# Designing a minibinder against a COQ10 START domain protein

The target is the coenzyme Q-binding protein COQ10 START domain-containing protein from Enterobacteriaceae.

Target sequence: MYVIFKPIQNRIDMAYIKYFISVPYSVEQMFNLVNDINSYTKFLPGCNVSKILEKNNNELIAEMNIVSNGIVRSLITHNFFINNKSISILLVKGPFKSFYGYWEFIPITSTVSRIEYSSHYEFKSIFIEKIFNHIFKNKYKNIITAFISRAHVIYGTYRIL

Starting binder sequence: MSEQERIILESVEDMVDYYNEHIVNRDDDDDDDDEYKEDALKDLKYGLDYVLELYIQYLKENQ

Co-folded model of the target and the binder:
């Protein structure tokens, strides 16, 4: 598993994150896992509310609560997706001045895929940025592990017997 | 000292230092001083509101 952090400093407050991983699951399996917003509370650390507010063929609006160090922060996202290929995420409400996220699902074989995530964002305040970075230092590994562990629970069990 | 106490304390110290540097002890008189200070105070306000939320939750967890 490889996670690549690529901070881009075009402005002092802008951050860019990119990571990728290859998994023994199809793009359909992994896309369905990531796009199943209602299930996030079952496995994502710090997520105690996650629900779809509205959904169309290619779009959804979701609400999530992120709990870190006892703080509950509500996020509202507007997601655009192409089935089995990509998910674009805009933040409608949250601690960011601007935010854009992007998932890409790349087939390697019919049963192996490469998952890429990238985002760039700017916080409303340098103090919020500092606290967020301190709180979430190394916690992204827990999130990645949670998605992989969830994939093993859902898809690995069916393969064993 | 807990990790939450440490985050809160360091954040308060940073905001006080920033206020002193950019509001109180800004020594250059330039043409956009009011706009600069307004932006700095807005940044401090967002930061203070967030740190206050952290502190309130810390107290709830440690009652």
């Amino acid at each position: 598993m490889y996670v690549i952090f690529k901070p881009i400093q075009n402005r002092i407050d802008m951050a860019y994150i990119k990571y990728f991983i290859s998994v023994p699951y199809s793009v359909e399996q992994m896309f369905n896992l990531v796009n199943d917003i209602n299930s996030y509370t079952k496995f994502l650390p710090g997520c105690n509310v996650s629900k779809i507010l509205e959904k169309n063929n290619n779009e959804l609006i979701a609400e999530m609560n992120i709990v870190s160090n006892g703080i509950v922060r509500s996020l509202i996202t507007h997601n655009f997706f192409i089935n089995n290929k990509s998910i674009s995420i805009l933040l409608v409400k949250g601690p960011f001045k601007s935010f854009y996220g992007y998932w890409e699902f790349i087939p390697i074989t019919s049963t192996v895929s490469r998952i890429e995530y990238s985002s760039h964002y700017e916080f409303k305040s340098i103090f919020i940025e500092k606290i967020f970075n301190h709180i979430f230092k190394n916690k992204y590994k827990n999130i990645i592990t949670a998605f992989i562990s969830r994939a093993h629970v859902i898809y690995g069990t069916y393969r064993i017997l | 000292m807990s990790e939450q106490e440490r985050i809160i304390l360091e954040s308060v110290e940073d905001m006080v230092d920033y206020y002193n540097e950019h509001i109180v002890n800004r020594d250059d008189d330039d043409d956009d001083d009011d706009e600069y200070k307004e932006d700095a105070l807005k940044d401090l306000k967002y930061g203070l509101d967030y740190v206050l939320e952290l502190y309130i939750q810390y107290l709830k967890e440690n009652q």

No experiment stands behind the structures or binding outcomes described here; all are computed predictions.

## Step 1: Q4->I and D39->Y

Q: Imagine a binder that differs from the start only by Q4->I and D39->Y. How does its predicted affinity compare?

A: It is predicted to be higher, and this variant becomes the working design, on which further substitutions are made. In binder helix 1, Q4 rests against target N69 and hydrogen-bonds to its backbone. I4 gives up that bond but touches target N69, I71 and I135, a largely hydrophobic patch suited to isoleucine. Position 39, in helix 2, makes no lasting contact as either residue.

Elsewhere, binder Q57 gains a hydrogen bond to the target V72 backbone, while binder E3 loses its bond to target H134 and binder L54 leaves target I131. I4 is the likelier contributor, but the substitutions are not tested separately.

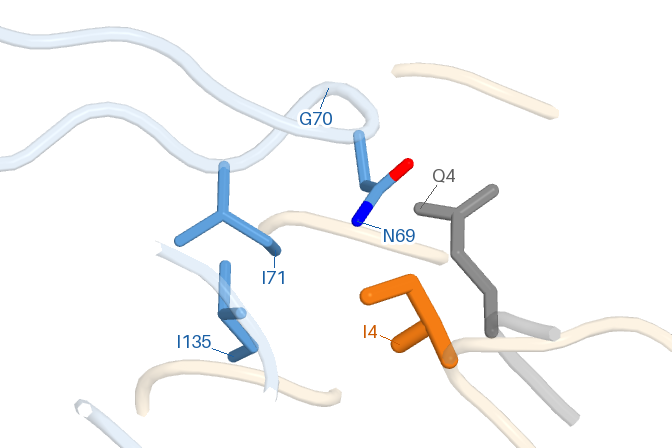
Q4->I beside target N69, G70, I71 and I135, with the old side chain gray, the new one orange and target residues blue. Here and below, any dashes link polar atoms that lie close in one sampled model; some don't hold up in repeat predictions, and the text doesn't count them.

## Step 2: Y50->M

Q: Does the Y50->M variant bind more tightly in the model than the working design?

A: No, it is predicted to bind less tightly, so Y50 stays. From helix 2, the tyrosine lies against target R73, I128 and I131. With methionine, the binder cannot be placed reliably on the target. A flexible chain may fill this site less well, though no dependable contacts confirm that.

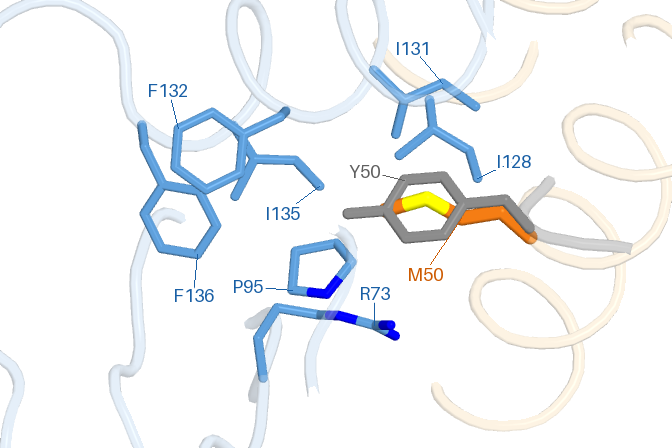
Y50->M among target residues including R73, I128 and I131.

## Step 3: Y50->E

Q: Determine whether predicted binding rises after Y50->E.

A: No, it stays about flat in the prediction, and Y50 is kept. E50 still touches target I128 and I131, and it forms a salt bridge with target R73. The charge pairing plausibly makes up for the missing ring.

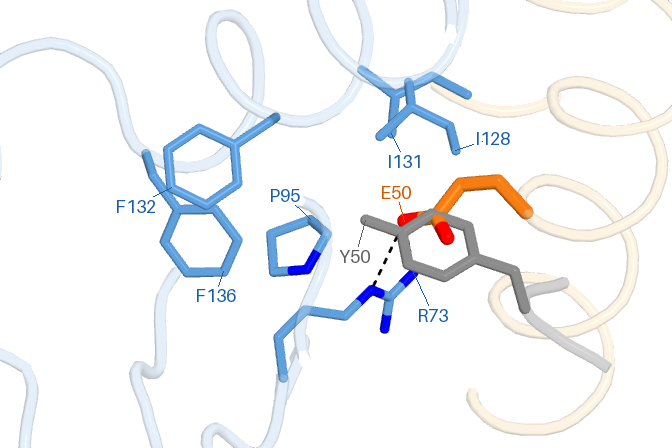
Y50->E near target R73, I128 and I131.

## Step 4: I4->L and D43->F

Q: Suppose the working design acquires I4->L and D43->F. How does its affinity compare?

A: Predicted affinity is far lower, and both substitutions are dropped. Binder I4 sits against target N69, I71 and I135, while D43, in binder helix 2, hydrogen-bonds to target S125 and the I126 backbone. The variant has no trustworthy bound structure. Phenylalanine cannot replace aspartate's side-chain hydrogen bonds, and leucine branches differently from isoleucine, so either could be responsible.

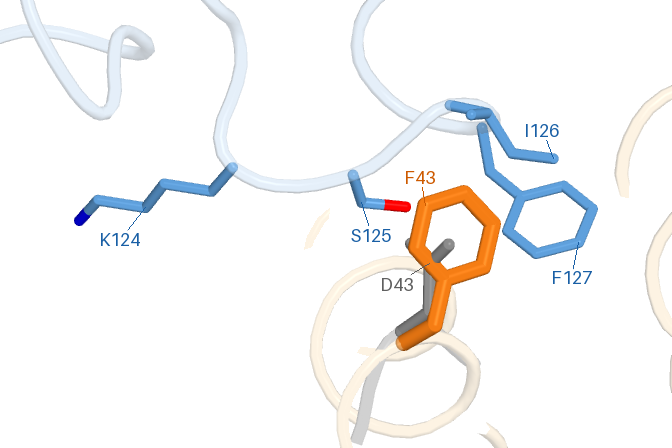
D43->F laid onto the earlier design's pose, beside target K124, S125, I126 and F127.

## Step 5: Y50->H

Q: Does the Y50->H variant bind more tightly than the working design?

A: No, it is predicted to bind far less tightly, and Y50 remains. The model finds no convincing placement for the variant. Histidine's smaller, more polar ring may cover target I128 and I131 poorly, without offering glutamate's negative charge to target R73.

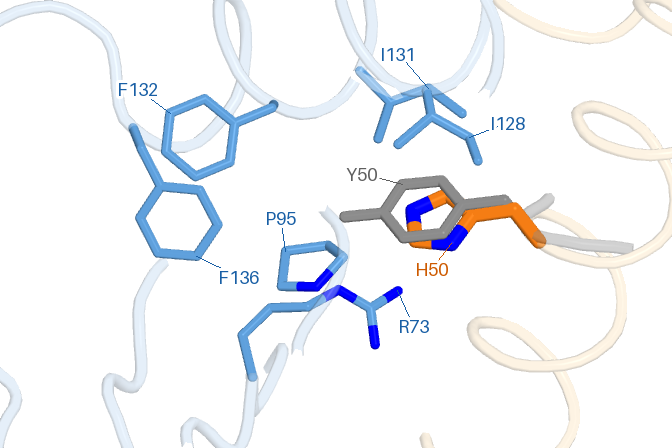
Y50->H with nearby target residues, including R73, I128 and I131.

## Step 6: L54->V

Q: Determine whether binding rises after L54->V.

A: No, predicted binding falls, so L54 stays. This helix 2 leucine contacts target I71 and R73, whereas valine contacts target I71 and I135. Binder V51 now reaches target I131, but binder Q57 loses its hydrogen bond to the target V72 backbone. The shorter side chain may shift the helix at the expense of that bond.

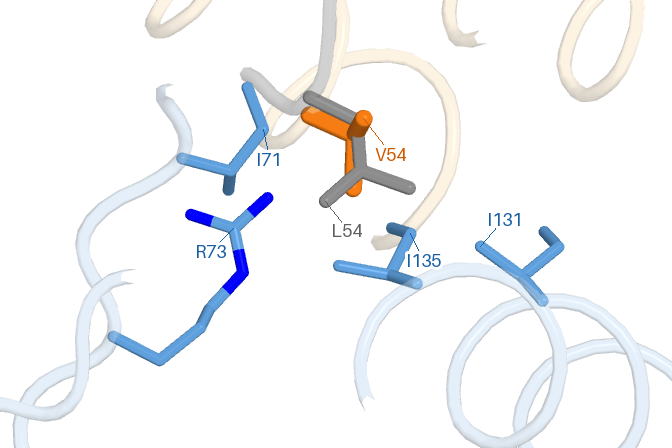
L54->V beside target I71, R73, I131 and I135.

## Step 7: I4->V and M15->L

Q: Imagine changing only I4->V and M15->L. What happens to affinity?

A: It is predicted to be lower, and neither substitution is kept. In helix 1, I4 meets target N69, I71 and I135, and M15 leans on target F127. The variant's binding geometry is uncertain. Valine's shorter reach or leucine's branching could loosen these contacts, but their effects cannot be separated.

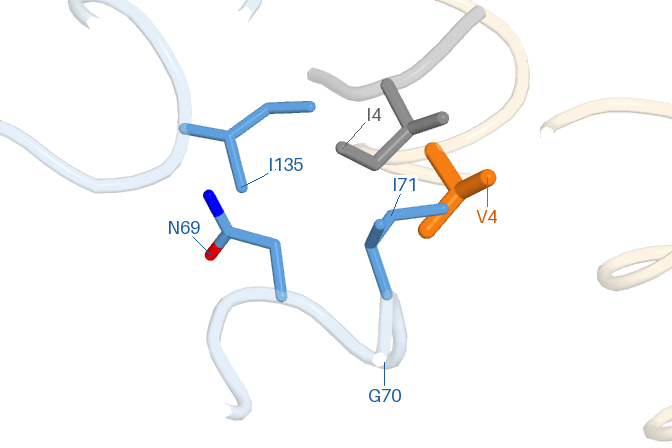
I4->V near target N69, G70, I71 and I135.

## Step 8: L44->A

Q: Does the L44->A variant hold the target more tightly than the working design?

A: No, its computed binding is far weaker, and L44 is retained. This helix 2 leucine joins binder M15 and Y18 around target F127. With alanine, no reliable complex emerges. A lone methyl group probably leaves a gap beside the target's aromatic ring.

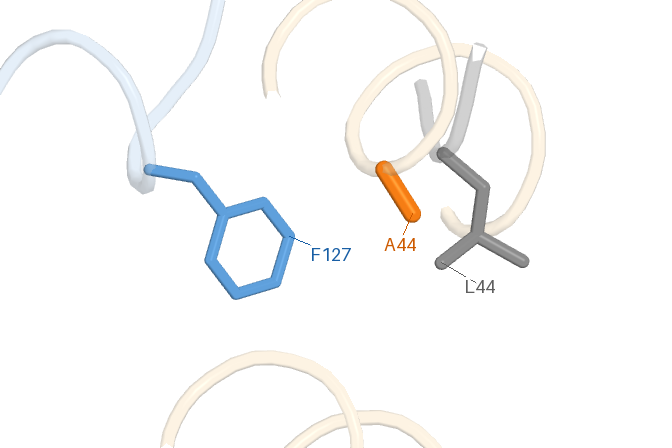
L44->A next to target F127.

## Step 9: Y18->L and Y58->L

Q: Determine whether binding rises after Y18->L and Y58->L.

A: No, it is predicted to fall, and both tyrosines stay. Y18, in helix 1, covers target I126 and F127, while Y58, in helix 2, only grazes target I71. The variant cannot be positioned with confidence. Losing the more engaged ring at position 18 is the likelier cause, though the pair leaves this unproven.

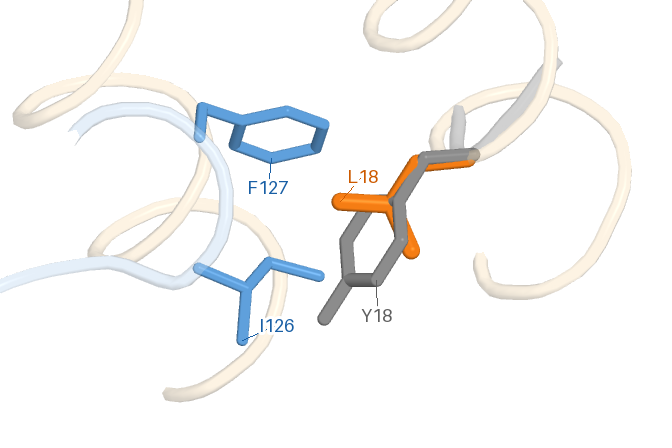
Y18->L overlaid on the earlier design's pose, with target I126 and F127.

## Step 10: Q57->E

Q: Picture the working design with Q57->E as its only change. How does affinity compare?

A: Predicted affinity is higher, and E57 joins the working design. Like glutamine, this helix 2 glutamate hydrogen-bonds to the target V72 backbone, but it also touches target I71 and forms a salt bridge with target R73. Binder E53 loses its own bridge to that arginine, while binder I7 and L54 gain contacts with target I131 and I135, respectively. The benefit may come from one residue engaging both the strand's backbone and its positive charge.

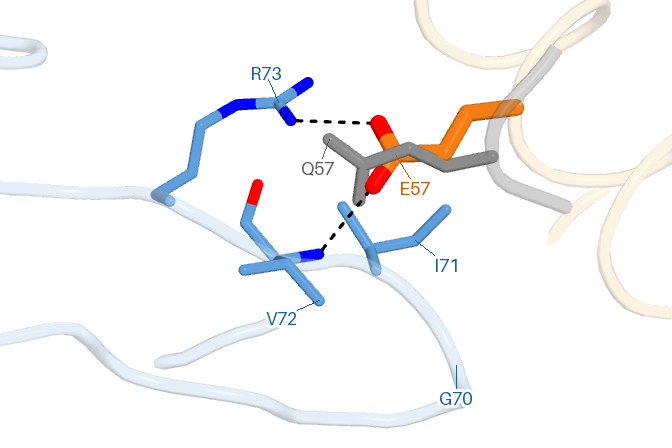
Q57->E alongside target G70, I71, V72 and R73.

## Step 11: S11->A

Q: Does the S11->A variant bind more tightly than the working design?

A: No, it is expected to bind less tightly, so S11 stays. Serine and alanine both touch target I131 from helix 1, and the contacts do not explain the loss.

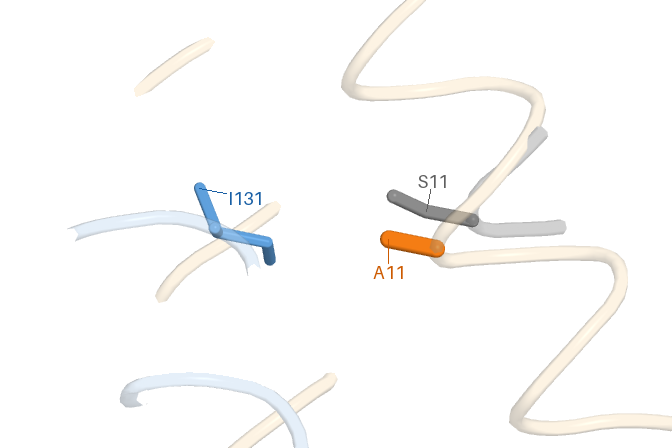
S11->A beside target I131.

## Step 12: E61->N

Q: Determine whether binding rises after E61->N.

A: Yes, predicted binding rises, and N61 is carried forward. Near the end of helix 2, E61 simply rests against target G70, whereas N61 hydrogen-bonds to that loop residue's backbone. Glycine offers only backbone groups for bonding, and an amide that can donate as well as accept hydrogen bonds probably suits it better.

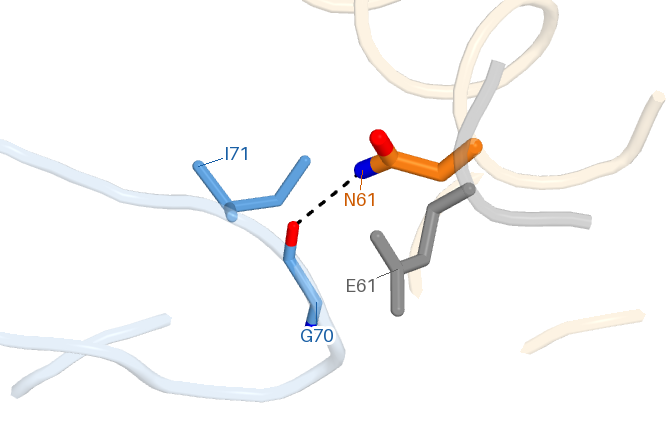
E61->N near target G70 and I71.

## Step 13: L44->Y and N61->D

Q: Imagine the working design with L44->Y and N61->D. How does its affinity compare?

A: Modelled affinity is far lower, and the pair is discarded. Y44 only brushes target F127, where leucine sits snugly. D61 loses the hydrogen bond to target G70 and hardly reaches it. Binder I7 also leaves target I131, and binder Y18 leaves target I126. Tyrosine may be too bulky, and aspartate lacks asparagine's donor group, but neither effect is isolated.

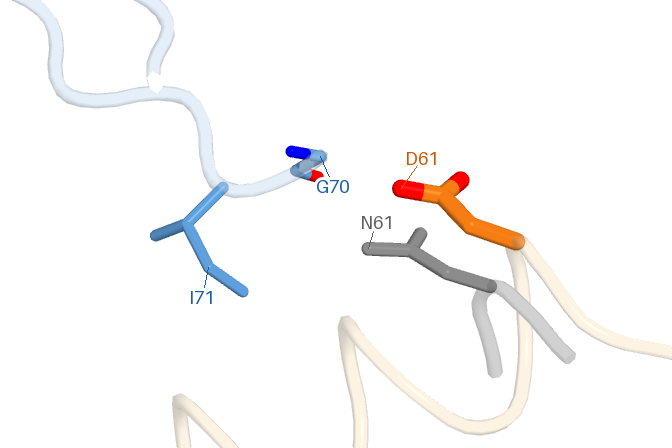
N61->D beside target G70 and I71.

## Step 14: Y50->F

Q: Does the Y50->F variant bind more tightly than the working design?

A: No, it is predicted to bind about as tightly, and Y50 stays. In the current working design, Y50 hydrogen-bonds to target R73. F50 loses that bond but still lies against target I128 and I131, and binder Y39 picks up a contact with target Q9. The hydroxyl appears dispensable when the six-membered ring remains.

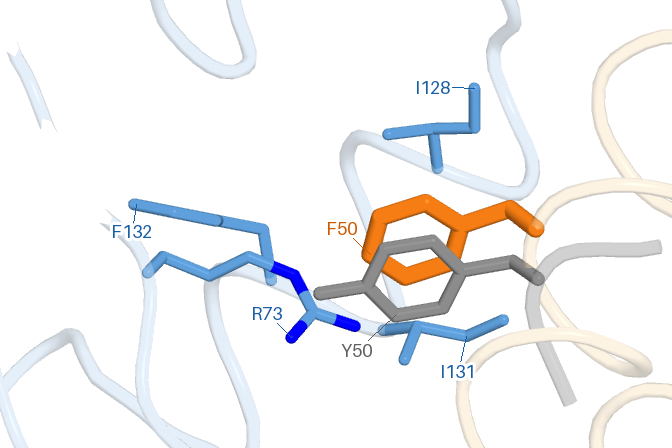
Y50->F among target R73, I128, I131 and F132.

## Step 15: S11->I and E35->S

Q: Determine whether binding rises after S11->I and E35->S.

A: No, computed binding falls, and neither is adopted. Binder I11 keeps serine's contact with target I131 and also reaches target F127 and K130, but binder I7 loses its hold on I131. Position 35, in helix 2, has no stable contact either way. Crowding by isoleucine is possible, as is an effect of S35 on the helix.

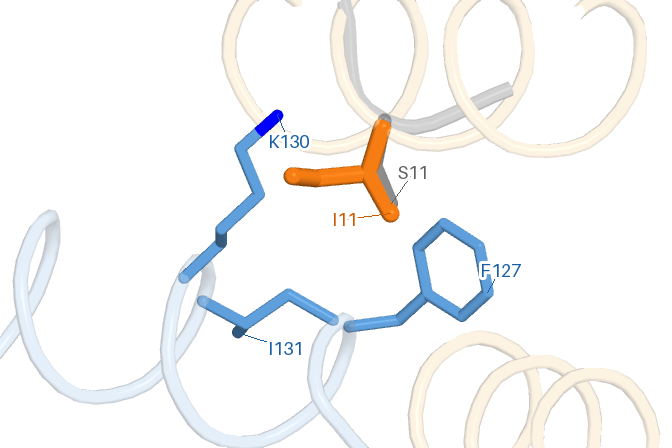
S11->I near target F127, K130 and I131.

## Step 16: M15->F and H22->S

Q: Suppose the only changes are M15->F and H22->S. What happens to affinity?

A: It is predicted to be far lower, and the working design stands. In helix 1, M15 contacts target F127, while H22 has no consistent target partner. The variant yields no dependable bound arrangement. A rigid ring may fit where methionine sits only with difficulty, though S22 could also weaken the helix.

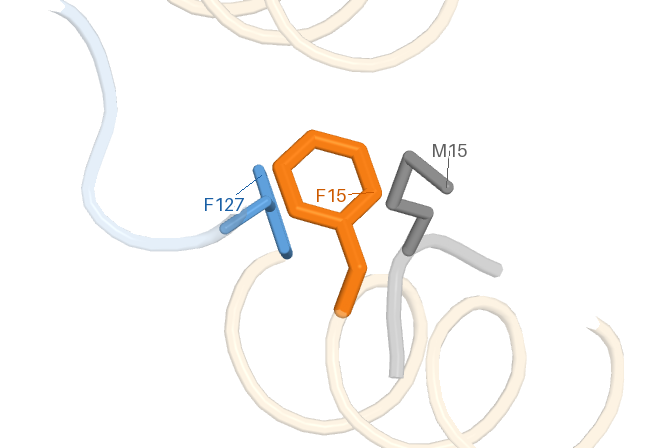
M15->F laid onto the earlier design's pose, next to target F127.

## Step 17: D43->Q and L54->I

Q: Does the variant with D43->Q and L54->I bind more tightly than the working design?

A: Yes, it is predicted to bind more tightly, and both are kept. Binder Q43 retains the hydrogen bond from its own backbone to target S125 and the one to the target I126 backbone. It gives up the side-chain bond to S125, still touches that residue, and now reaches target F127. Binder I54 meets target I71 and I135, as leucine does.

Binder E53 regains its salt bridge with target R73, while binder I7 leaves target I131. Fuller coverage of F127 and the restored bridge may both help, but neither substitution can take sole credit.

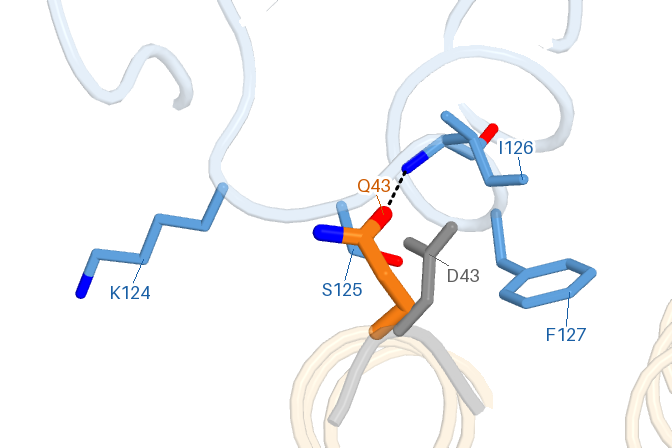
D43->Q beside target K124, S125, I126 and F127.

## The design with Q4->I, D39->Y, D43->Q, L54->I, Q57->E and E61->N

The working design after step 17 is the best overall. It is predicted to bind far better than the start, with a confidently modelled interface.

Final sequence: MSEIERIILESVEDMVDYYNEHIVNRDDDDDDDDEYKEYALKQLKYGLDYVLEIYIEYLKNNQ

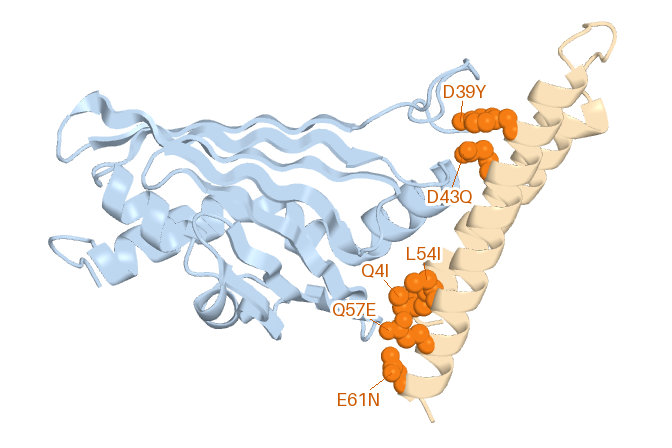
The whole final complex, with the target pale blue, the binder pale orange and side chains that differ from the start as orange spheres.

## What this target wants from a binder

The predictions favor closely fitted hydrophobic side chains. Binder M15, Y18 and L44 surround target F127, isoleucines at binder positions 4 and 54 cover target I71 and I135, and binder I7 meets target H134 and I135. At binder position 50, facing target I128 and I131, tyrosine and phenylalanine do about equally well, as does glutamate paired with target R73. Serine is the preferred residue tried at binder position 11.

Around these patches, the predictions favor polar residues that bond to the target's backbone: binder Q43 to I126, E57 to V72 and N61 to G70. Glutamates at binder positions 53 and 57 complement target R73.

The single substitutions to avoid, by prediction, are L44->A and Y50->H above all, followed by Y50->M, L54->V and S11->A. New aromatic rings at binder positions 15, 43 and 44 accompany large predicted losses, as does N61->D, but each is tried only alongside another substitution, so those warnings are less certain.